The target is the FdxN element excision controlling factor protein from Bacteroidota.

Target sequence: MSEKRERYRQILLDLLQQWAAYTPVNLSEAEGQIIADLQRDHFQLVRLGWQGDAFVHNTVFHFDIKEDGKIWIQANWTDTDIAADLVSRGVEKNDIVLGFQPPRYRPYTGYATA

Starting binder sequence: QIYDPKEALLFNQIREFVKNNPEILVDPFVEQIKSEEIPLEVVRKIRERLVEVLEKEGEEKLKEKAKKIFDKIIKKLQ

Here is the predicted structure of the unmutated complex.
Amino acid sequence: MSEKRERYRQILLDLLQQWAAYTPVNLSEAEGQIIADLQRDHFQLVRLGWQGDAFVHNTVFHFDIKEDGKIWIQANWTDTDIAADLVSRGVEKNDIVLGFQPPRYRPYTGYATA
Amino acid sequence: QIYDPKEALLFNQIREFVKNNPEILVDPFVEQIKSEEIPLEVVRKIRERLVEVLEKEGEEKLKEKAKKIFDKIIKKLQ
């Protein structure tokens, strides 16, 4: 339990760090920030700042690890299949909940419902 | 990449919907599109993007299912 939870924390942080490292040059004024509450296991990547005359403040990803050790994908503002990416990194499918999907649709996702 | 919150949410919800759904349940997406006032031209752009992503991934069966799902949604919006 605690070993698996720590492994999941590291997977999430590694994923977020990889995405933060790919900030395009044309978005150089809007930085990627990893915001993590390691006491409560809340993890975000946000993009923030002025891009020219436009203020950017966007969530890219939001993950939670809940008390039962499951990873909830609360936000994915990309076209990447981030749940499949987590599986490829060693997260079990039954440990993933698509939090952004209405509860009535979760049985059809192939991931955990809660 | 899709960064508009309404577009990203719909894109990812439908992508997951097409993977394992044994039935086509489109009415909730139609209601979501109406309540969020998502323009029809944006729904068509999301369709094109998802079809493109699935084609690049070699997911021909899922690509055809996504087309059918979007065609039903668009028909109900018109």

Every structure and outcome here is computed, so any statement about binding is a prediction that no experiment has checked.

## Trial 1: Arg15

Binder Arg15, in helix 1, has no assignable contacts because the starting design cannot be placed reliably on the target. What follows from mutating Arg15 to Lys?

Prediction: The variant underperforms in silico, and the starting sequence remains the working design. Lysine keeps the positive charge, but the binding mode is still uncertain, so there are no contacts to explain the decline.

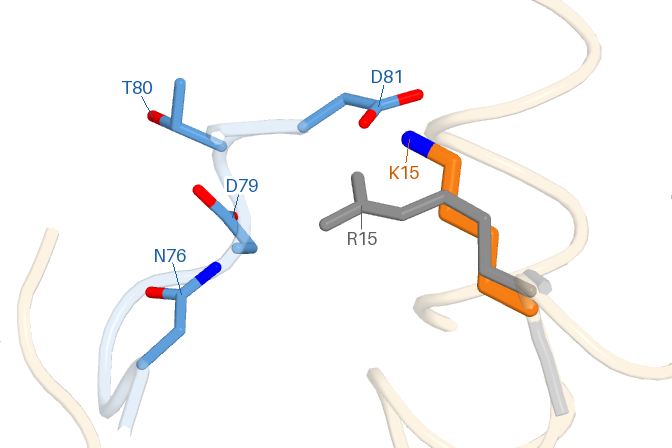
Arg15 to Lys near target Asn76, Asp79, Thr80 and Asp81, with the old side chain gray, the new one orange and target residues blue. These views use one predicted model apiece and draw its polar contacts as dashes; some don't hold up in repeat predictions, and the text doesn't count them.

## Trial 2: Tyr3

Binder Tyr3 lies in the N-terminal loop, likewise without known contacts. How does Tyr3 to Met fare?

Prediction: This is a far better predicted binder and becomes the working design. A well-defined complex appears, in which Met3 forms a backbone-to-backbone hydrogen bond with target Trp77 and rests against Thr78 and Asp79. A slim, flexible side chain may let the two backbones approach more easily than an aromatic ring does.

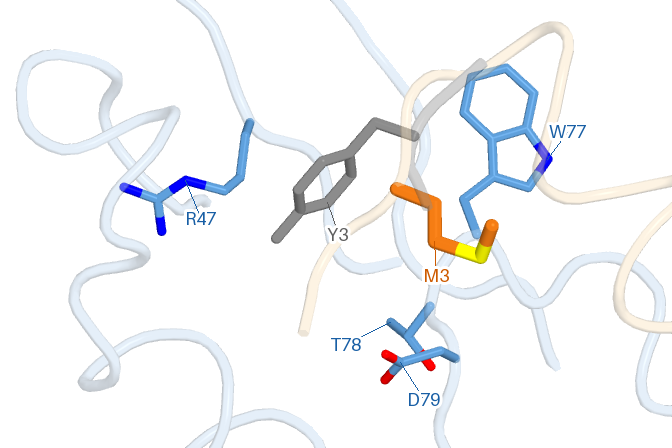
Tyr3 to Met beside target Arg47, Trp77, Thr78 and Asp79.

## Trial 3: Phe17 and Pro28

Binder Phe17 in helix 1 leans on target Tyr105, while binder Pro28 in helix 2 touches target Arg104 and Tyr105. What happens with Phe17 to Gln plus Pro28 to Val?

Prediction: The modelled interaction gets weaker, and both are dropped. Gln17 hydrogen-bonds to the backbone of target Tyr105 and Val28 still touches that residue, but binder Leu25 and Phe29 lose hold of it. Poorer nonpolar enclosure of the tyrosine is a plausible cause, though neither mutation can be singled out.

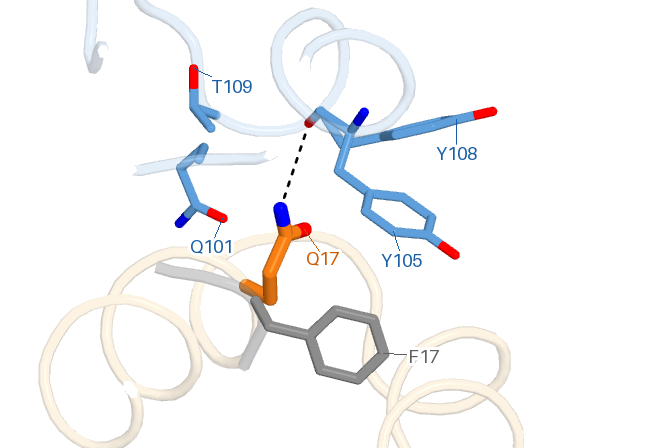
Phe17 to Gln among target Gln101, Tyr105, Tyr108 and Thr109.

## Trial 4: Leu9 and Arg15

In binder helix 1, Leu9 grazes target Phe100, and Arg15 hydrogen-bonds to the backbone of target Asp79 and Thr80 while lying against Asp81. What is the effect of Leu9 to Ile with Arg15 to Phe?

Prediction: The variant scores far below the working design and is discarded. It has no reliable placement on the target. Phenylalanine offers neither arginine's hydrogen bonds nor a charge suited to this acidic loop, although Ile9 may also contribute.

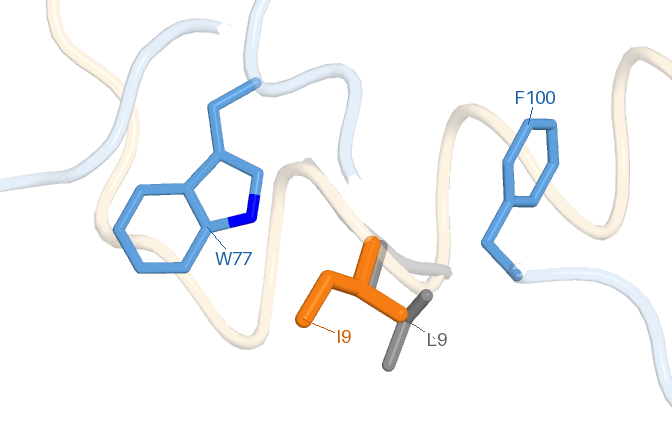
Leu9 to Ile near target Trp77 and Phe100, with the variant overlaid on the earlier design's pose.

## Trial 5: Leu25

Binder Leu25, in helix 2, hydrogen-bonds through its backbone to target Tyr105. What does Leu25 to Met do?

Prediction: It is predicted to stabilize the complex and joins the working design. Met25 keeps the hydrogen bond and adds packing against target Tyr105 and Tyr108. Its longer, unbranched side chain probably adapts to the rings more readily.

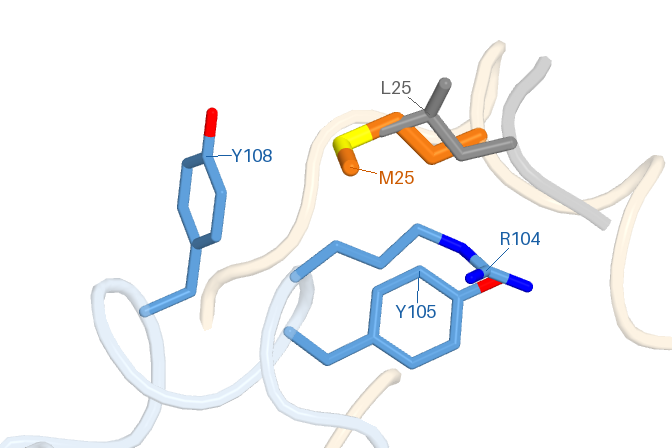
Leu25 to Met beside target Arg104, Tyr105 and Tyr108.

## Trial 6: Gln13 and Glu16

In binder helix 1, Gln13 hydrogen-bonds to the backbone of target Phe100, bonds to Gln101 through its own backbone and touches Pro102. Binder Glu16 contacts target Leu98 and Phe100, close to the like-charged Asp81. How do Gln13 to Met and Glu16 to Lys perform together?

Prediction: The result is a much poorer predicted binder, and neither is kept. Lys16 makes a salt bridge with target Asp81, but Met13 offers only packing, and binder residues 20 to 22 leave target Tyr108. Losing the glutamine's hydrogen bonds may outweigh the new charge pair, though the effects are not separated.

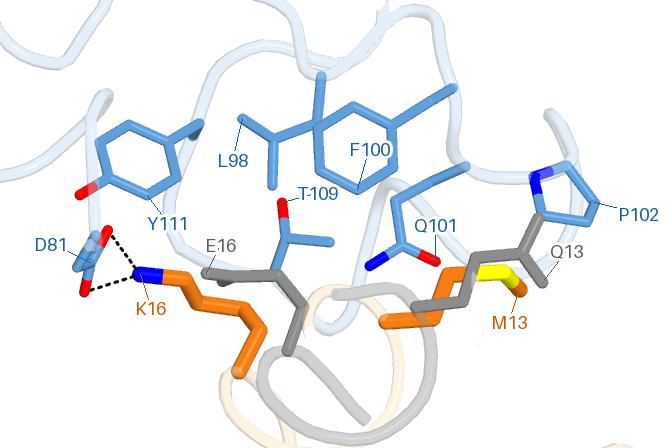
Gln13 to Met and Glu16 to Lys among target Asp81, Leu98, Phe100, Gln101, Pro102, Thr109 and Tyr111.

## Trial 7: Phe29

Binder Phe29, in helix 2, rests against target Tyr105. What comes of Phe29 to Leu?

Prediction: The mutation is predicted to destabilize the complex, so Phe29 stays. Leu29 only brushes the tyrosine, and binder Asn21 and Pro22 lose contact with target Tyr108. Leucine apparently lacks the reach and flat surface of the ring.

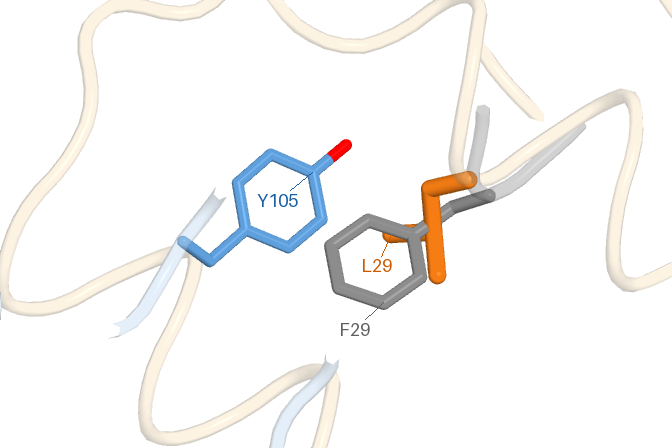
Phe29 to Leu next to target Tyr105.

## Trial 8: Asn12

Binder Asn12, in helix 1, hydrogen-bonds to the backbone of target Asn76 and Thr78 and touches Phe100. How does the complex respond to Asn12 to Ser?

Prediction: The modelled interaction gets much weaker, and Asn12 is retained. Ser12 keeps the contacts with target Asn76 and Phe100 but loses the bond to Thr78. An amide can both donate and accept hydrogen bonds across a gap that serine is probably too short to span.

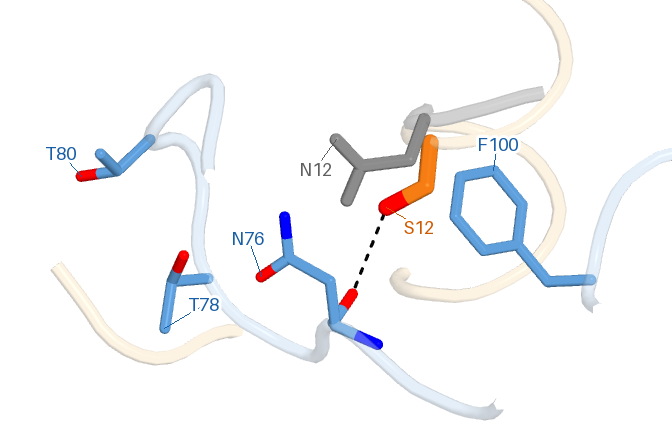
Asn12 to Ser near target Asn76, Thr78, Thr80 and Phe100.

## Trial 9: Gln1

Binder Gln1, at the tip of the N-terminal loop, uses its backbone to hydrogen-bond with both the backbone and side chain of target Asp79. Where does Gln1 to Ser leave the design?

Prediction: It scores far below the working design, which is unchanged. Ser1 preserves those bonds and adds one from its side chain to target Asp79, while binder Met25 loses contact with target Tyr108. The local contacts do not explain so large a drop.

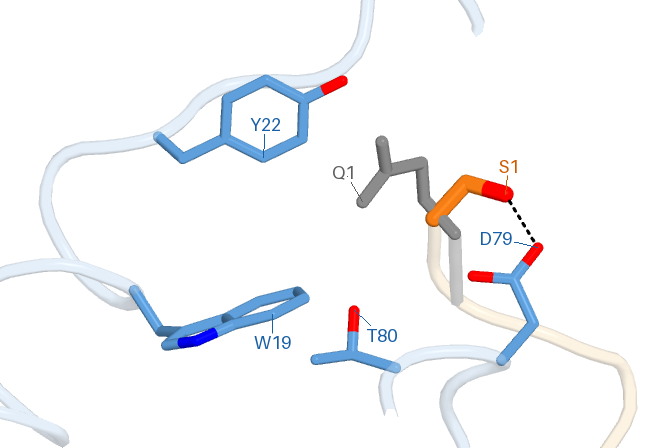
Gln1 to Ser near target Trp19, Tyr22, Asp79 and Thr80.

## Trial 10: Glu16

Binder Glu16 in helix 1 touches target Leu98 and Phe100, with its negative charge near Asp81. What is the result of Glu16 to Val?

Prediction: The variant performs about equally in silico, and Glu16 stays. Val16 removes the like-charge pairing and contacts target Leu98 and Thr109. However, binder Phe17 lets go of target Tyr105 and binder Asn20 of target Tyr108, so gains and losses may cancel.

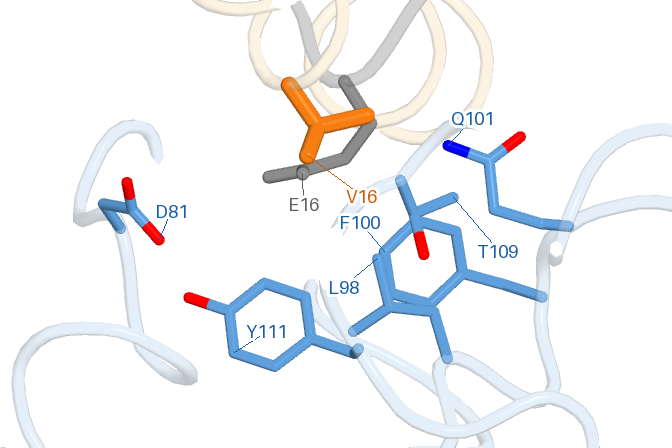
Glu16 to Val among target Asp81, Leu98, Phe100, Gln101, Thr109 and Tyr111.

## Trial 11: Met3 and Phe29

Binder Met3, in the N-terminal loop, pairs its backbone with target Trp77 and lies against Thr78 and Asp79. Binder Phe29 in helix 2 touches target Tyr105. What happens with Met3 to Asp and Phe29 to Met?

Prediction: The pair underperforms severely in silico and is dropped. The binder no longer settles into a dependable position. Asp3 would put negative charge beside target Asp79, and Met29 removes an aromatic partner of target Tyr105, so either could be responsible.

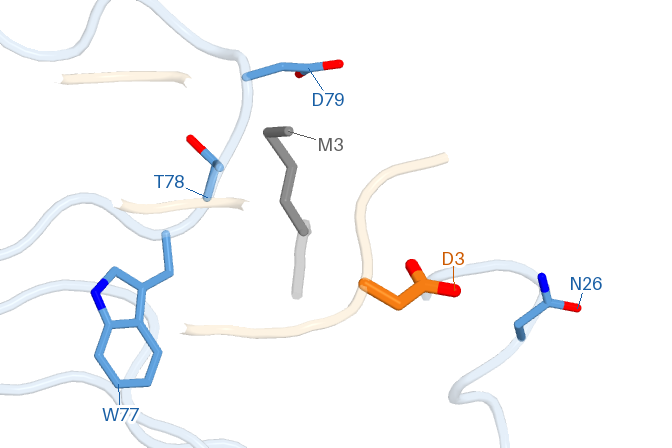
Met3 to Asp near target Asn26, Trp77, Thr78 and Asp79, with the variant overlaid on the earlier design's pose.

## Trial 12: Phe17

Binder Phe17 reaches from helix 1 to target Tyr105. How does Phe17 to Ala compare?

Prediction: It is a poorer predicted binder, and Phe17 remains. Ala17 merely skims target Gln101, and binder Met25 loses its backbone hydrogen bond to target Tyr105. As with glutamine here, the loss suggests that a large nonpolar side chain helps hold the tyrosine in place.

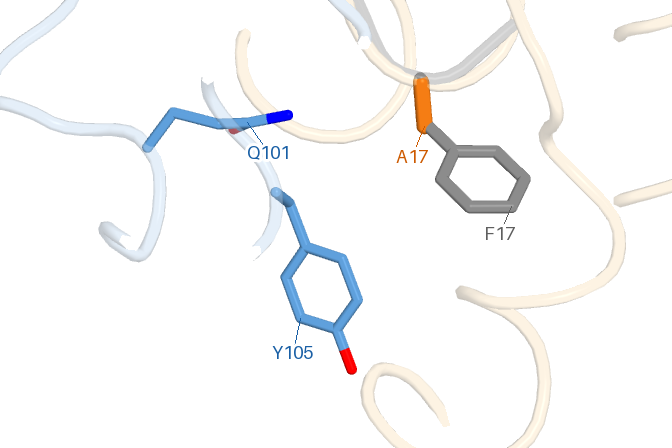
Phe17 to Ala near target Gln101 and Tyr105.

## Trial 13: Gln1

The backbone of binder Gln1 ties the N-terminal loop to both the backbone and side chain of target Asp79. What does Gln1 to Tyr bring?

Prediction: It is predicted to destabilize the complex greatly and is not adopted. Tyr1 touches target Asn26 and keeps the backbone pairing, but loses the bond to the Asp79 side chain. Binder Met25 also stops packing against target Tyr105 and Tyr108. Both serine and tyrosine here disturb Met25, suggesting that this terminus influences how the whole binder sits.

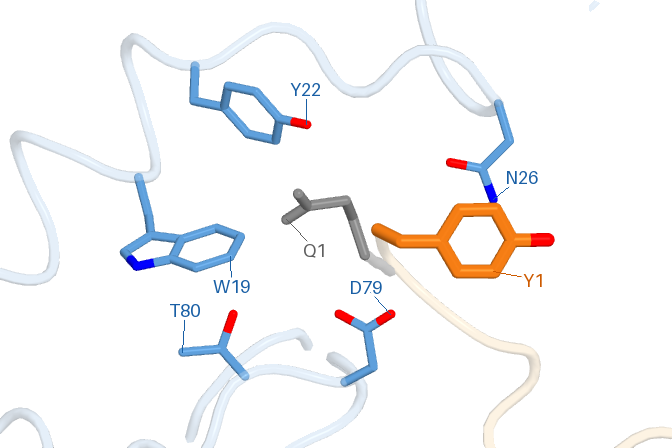
Gln1 to Tyr near target Trp19, Tyr22, Asn26, Asp79 and Thr80.

## Trial 14: Ile24 and Glu59

Neither binder Ile24 in helix 2 nor binder Glu59 in a loop touches the target consistently. What follows from Ile24 to Glu with Glu59 to Lys?

Prediction: The variant outperforms the working design in silico, and both mutations are carried forward. Neither new residue makes a lasting target contact, so the interface does not explain the gain. An effect on the binder's own fold or surface charge is possible.

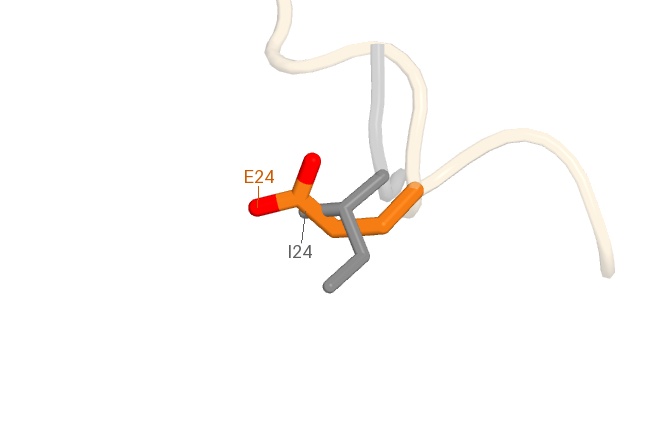
Ile24 to Glu, with no target residue close enough to draw.

## Trial 15: Phe29

Binder Phe29 presents its ring from helix 2 to target Tyr105. How does Phe29 to Ile turn out?

Prediction: The modelled interaction gets weaker, so Phe29 is kept. Ile29 has no persistent contact with the target, and binder Asn20 loses its hydrogen bond to the backbone of target Tyr108. Like leucine, isoleucine is hydrophobic but seems too short to replace the ring.

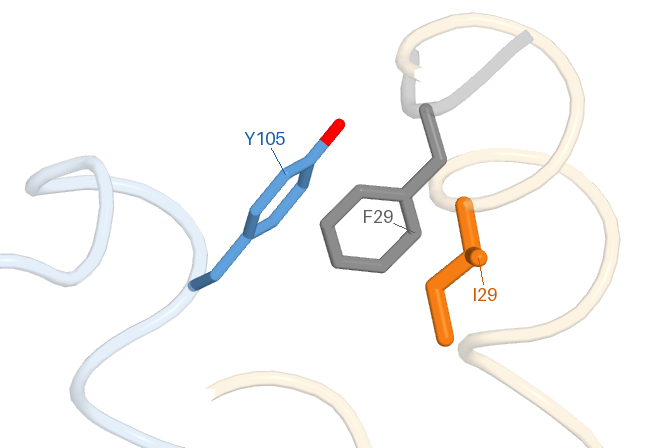
Phe29 to Ile near target Tyr105.

## Trial 16: Leu9 and Pro22

Binder Leu9 in helix 1 lightly touches target Phe100, and binder Pro22, in the loop after that helix, meets target Tyr108. What is the effect of Leu9 to Tyr plus Pro22 to Leu?

Prediction: This is a far poorer predicted binder, and both are rejected. The new residues keep roughly the old contacts, but binder Asn20 and Asn21 stop packing against target Tyr108. Added bulk at either site may shift helix 1, although the contacts cannot say which.

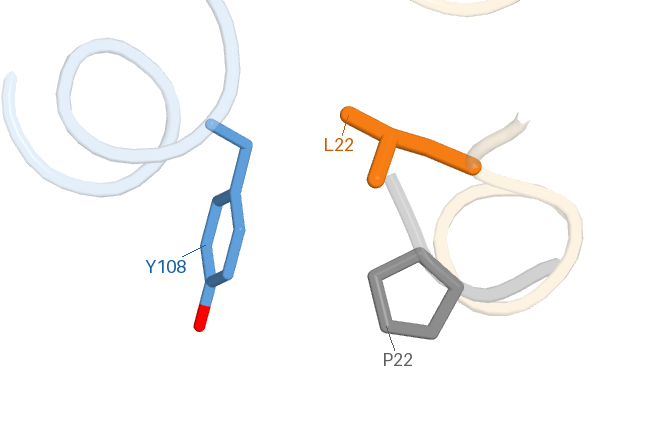
Pro22 to Leu beside target Tyr108.

## Trial 17: Ala8 and Met25

Binder Ala8 in helix 1 sits against target Trp77. Binder Met25 in helix 2 contacts target Tyr105 and Tyr108, with a backbone hydrogen bond to the former. How do Ala8 to Met and Met25 to Phe fare?

Prediction: The variant scores below the working design and is set aside. Met8 reaches target Thr78 as well as Trp77, but Phe25 loses steady contact and binder Gln1 no longer bonds to target Asp79. A rigid ring may fit poorly at position 25, or Met8 may displace the N-terminal loop.

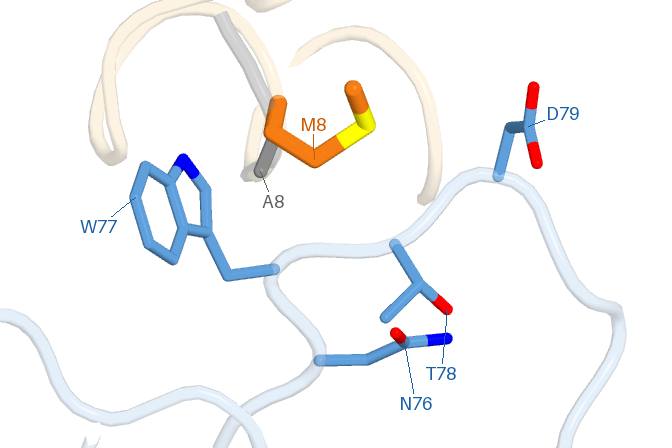
Ala8 to Met near target Asn76, Trp77, Thr78 and Asp79.

## Trial 18: Pro22 and Lys65

Binder Pro22 touches target Tyr108 from its loop, while binder Lys65 in helix 4 has no regular target partner. What comes of Pro22 to Ala with Lys65 to Arg?

Prediction: The pair is predicted to stabilize the complex and enters the working design. Neither new residue holds a target contact, but binder Leu9 and Gln13 now pack against target Phe100, and Gln13 also against target Gln101, as a few other contacts fade. A more flexible loop may let helix 1 reseat, though Arg65 could also contribute.

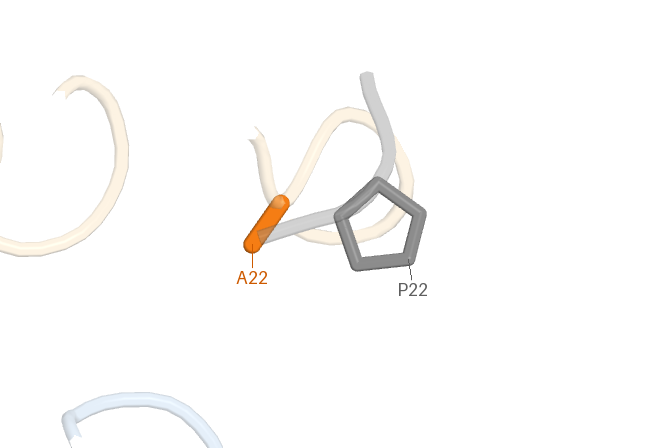
Pro22 to Ala, with the old binder overlaid on the new pose and no target residue close enough to draw.

## Trial 19: Gln13

Binder Gln13, in helix 1, both packs against and hydrogen-bonds with target Phe100 and Gln101. What does Gln13 to Gly do?

Prediction: The modelled interaction gets much weaker, and Gln13 stays. Gly13 makes only glancing contact with target Gln101, and binder Asn12 loses its bond to the side chain of target Asn76. Glycine, like methionine earlier, lacks the amide that bonds to the target backbone, and it may also loosen the helix.

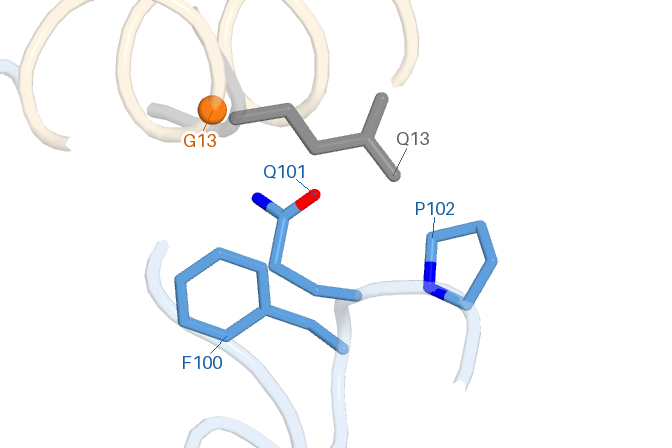
Gln13 to Gly beside target Phe100, Gln101 and Pro102.

## The resulting design

The best design comes from trial 18 and carries Tyr3 to Met, Pro22 to Ala, Ile24 to Glu, Leu25 to Met, Glu59 to Lys and Lys65 to Arg. It is a far better predicted binder than the start, with a confidently modelled interface.

Final binder sequence: QIMDPKEALLFNQIREFVKNNAEEMVDPFVEQIKSEEIPLEVVRKIRERLVEVLEKEGKEKLKERAKKIFDKIIKKLQ

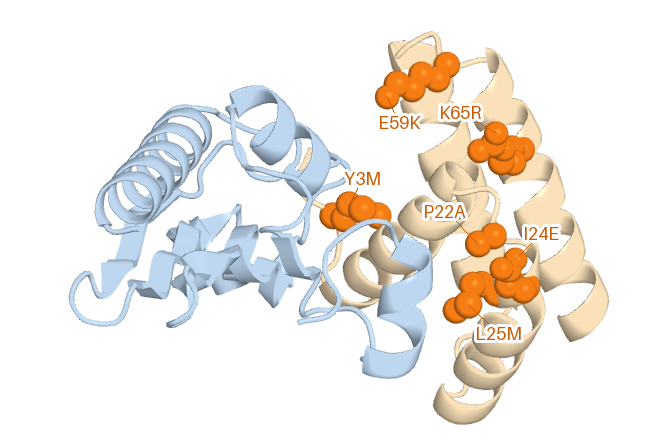
The whole final complex, with the target pale blue, the binder pale orange and side chains that differ from the start as orange spheres.

## What this target wants from a binder

Along the target loop from Trp77 to Asp81, the predictions favor backbone pairing and positive charge. Binder Gln1 and the flexible Met3 supply the pairing, and Gln1 also bonds to target Tyr22 in the final model. Binder Arg15 bonds to the loop's backbone, while binder Lys19 and Arg49 form salt bridges with target Asp81 and Asp79, respectively, although those last two binder positions are never varied.

In the middle of the interface, the predictions favor amides at binder positions 12 and 13, reaching the backbone of target Asn76, Thr78 and Phe100. Binder position 16 tolerates either glutamate or valine.

Around target Tyr105 and Tyr108, they favor a nonpolar cluster of binder Phe17, Met25 and Phe29, with rings at 17 and 29 and a pliable chain at 25.

The predictions argue against shortening the amides, shrinking the phenylalanines, restoring tyrosine at position 3, or putting serine or tyrosine at position 1. Aspartate at 3, phenylalanine at 15 or 25, and extra bulk at 8, 9 or 22 are also suspect, though seen only in paired mutations. An added hydrogen bond or salt bridge need not improve predicted binding when contacts elsewhere are lost.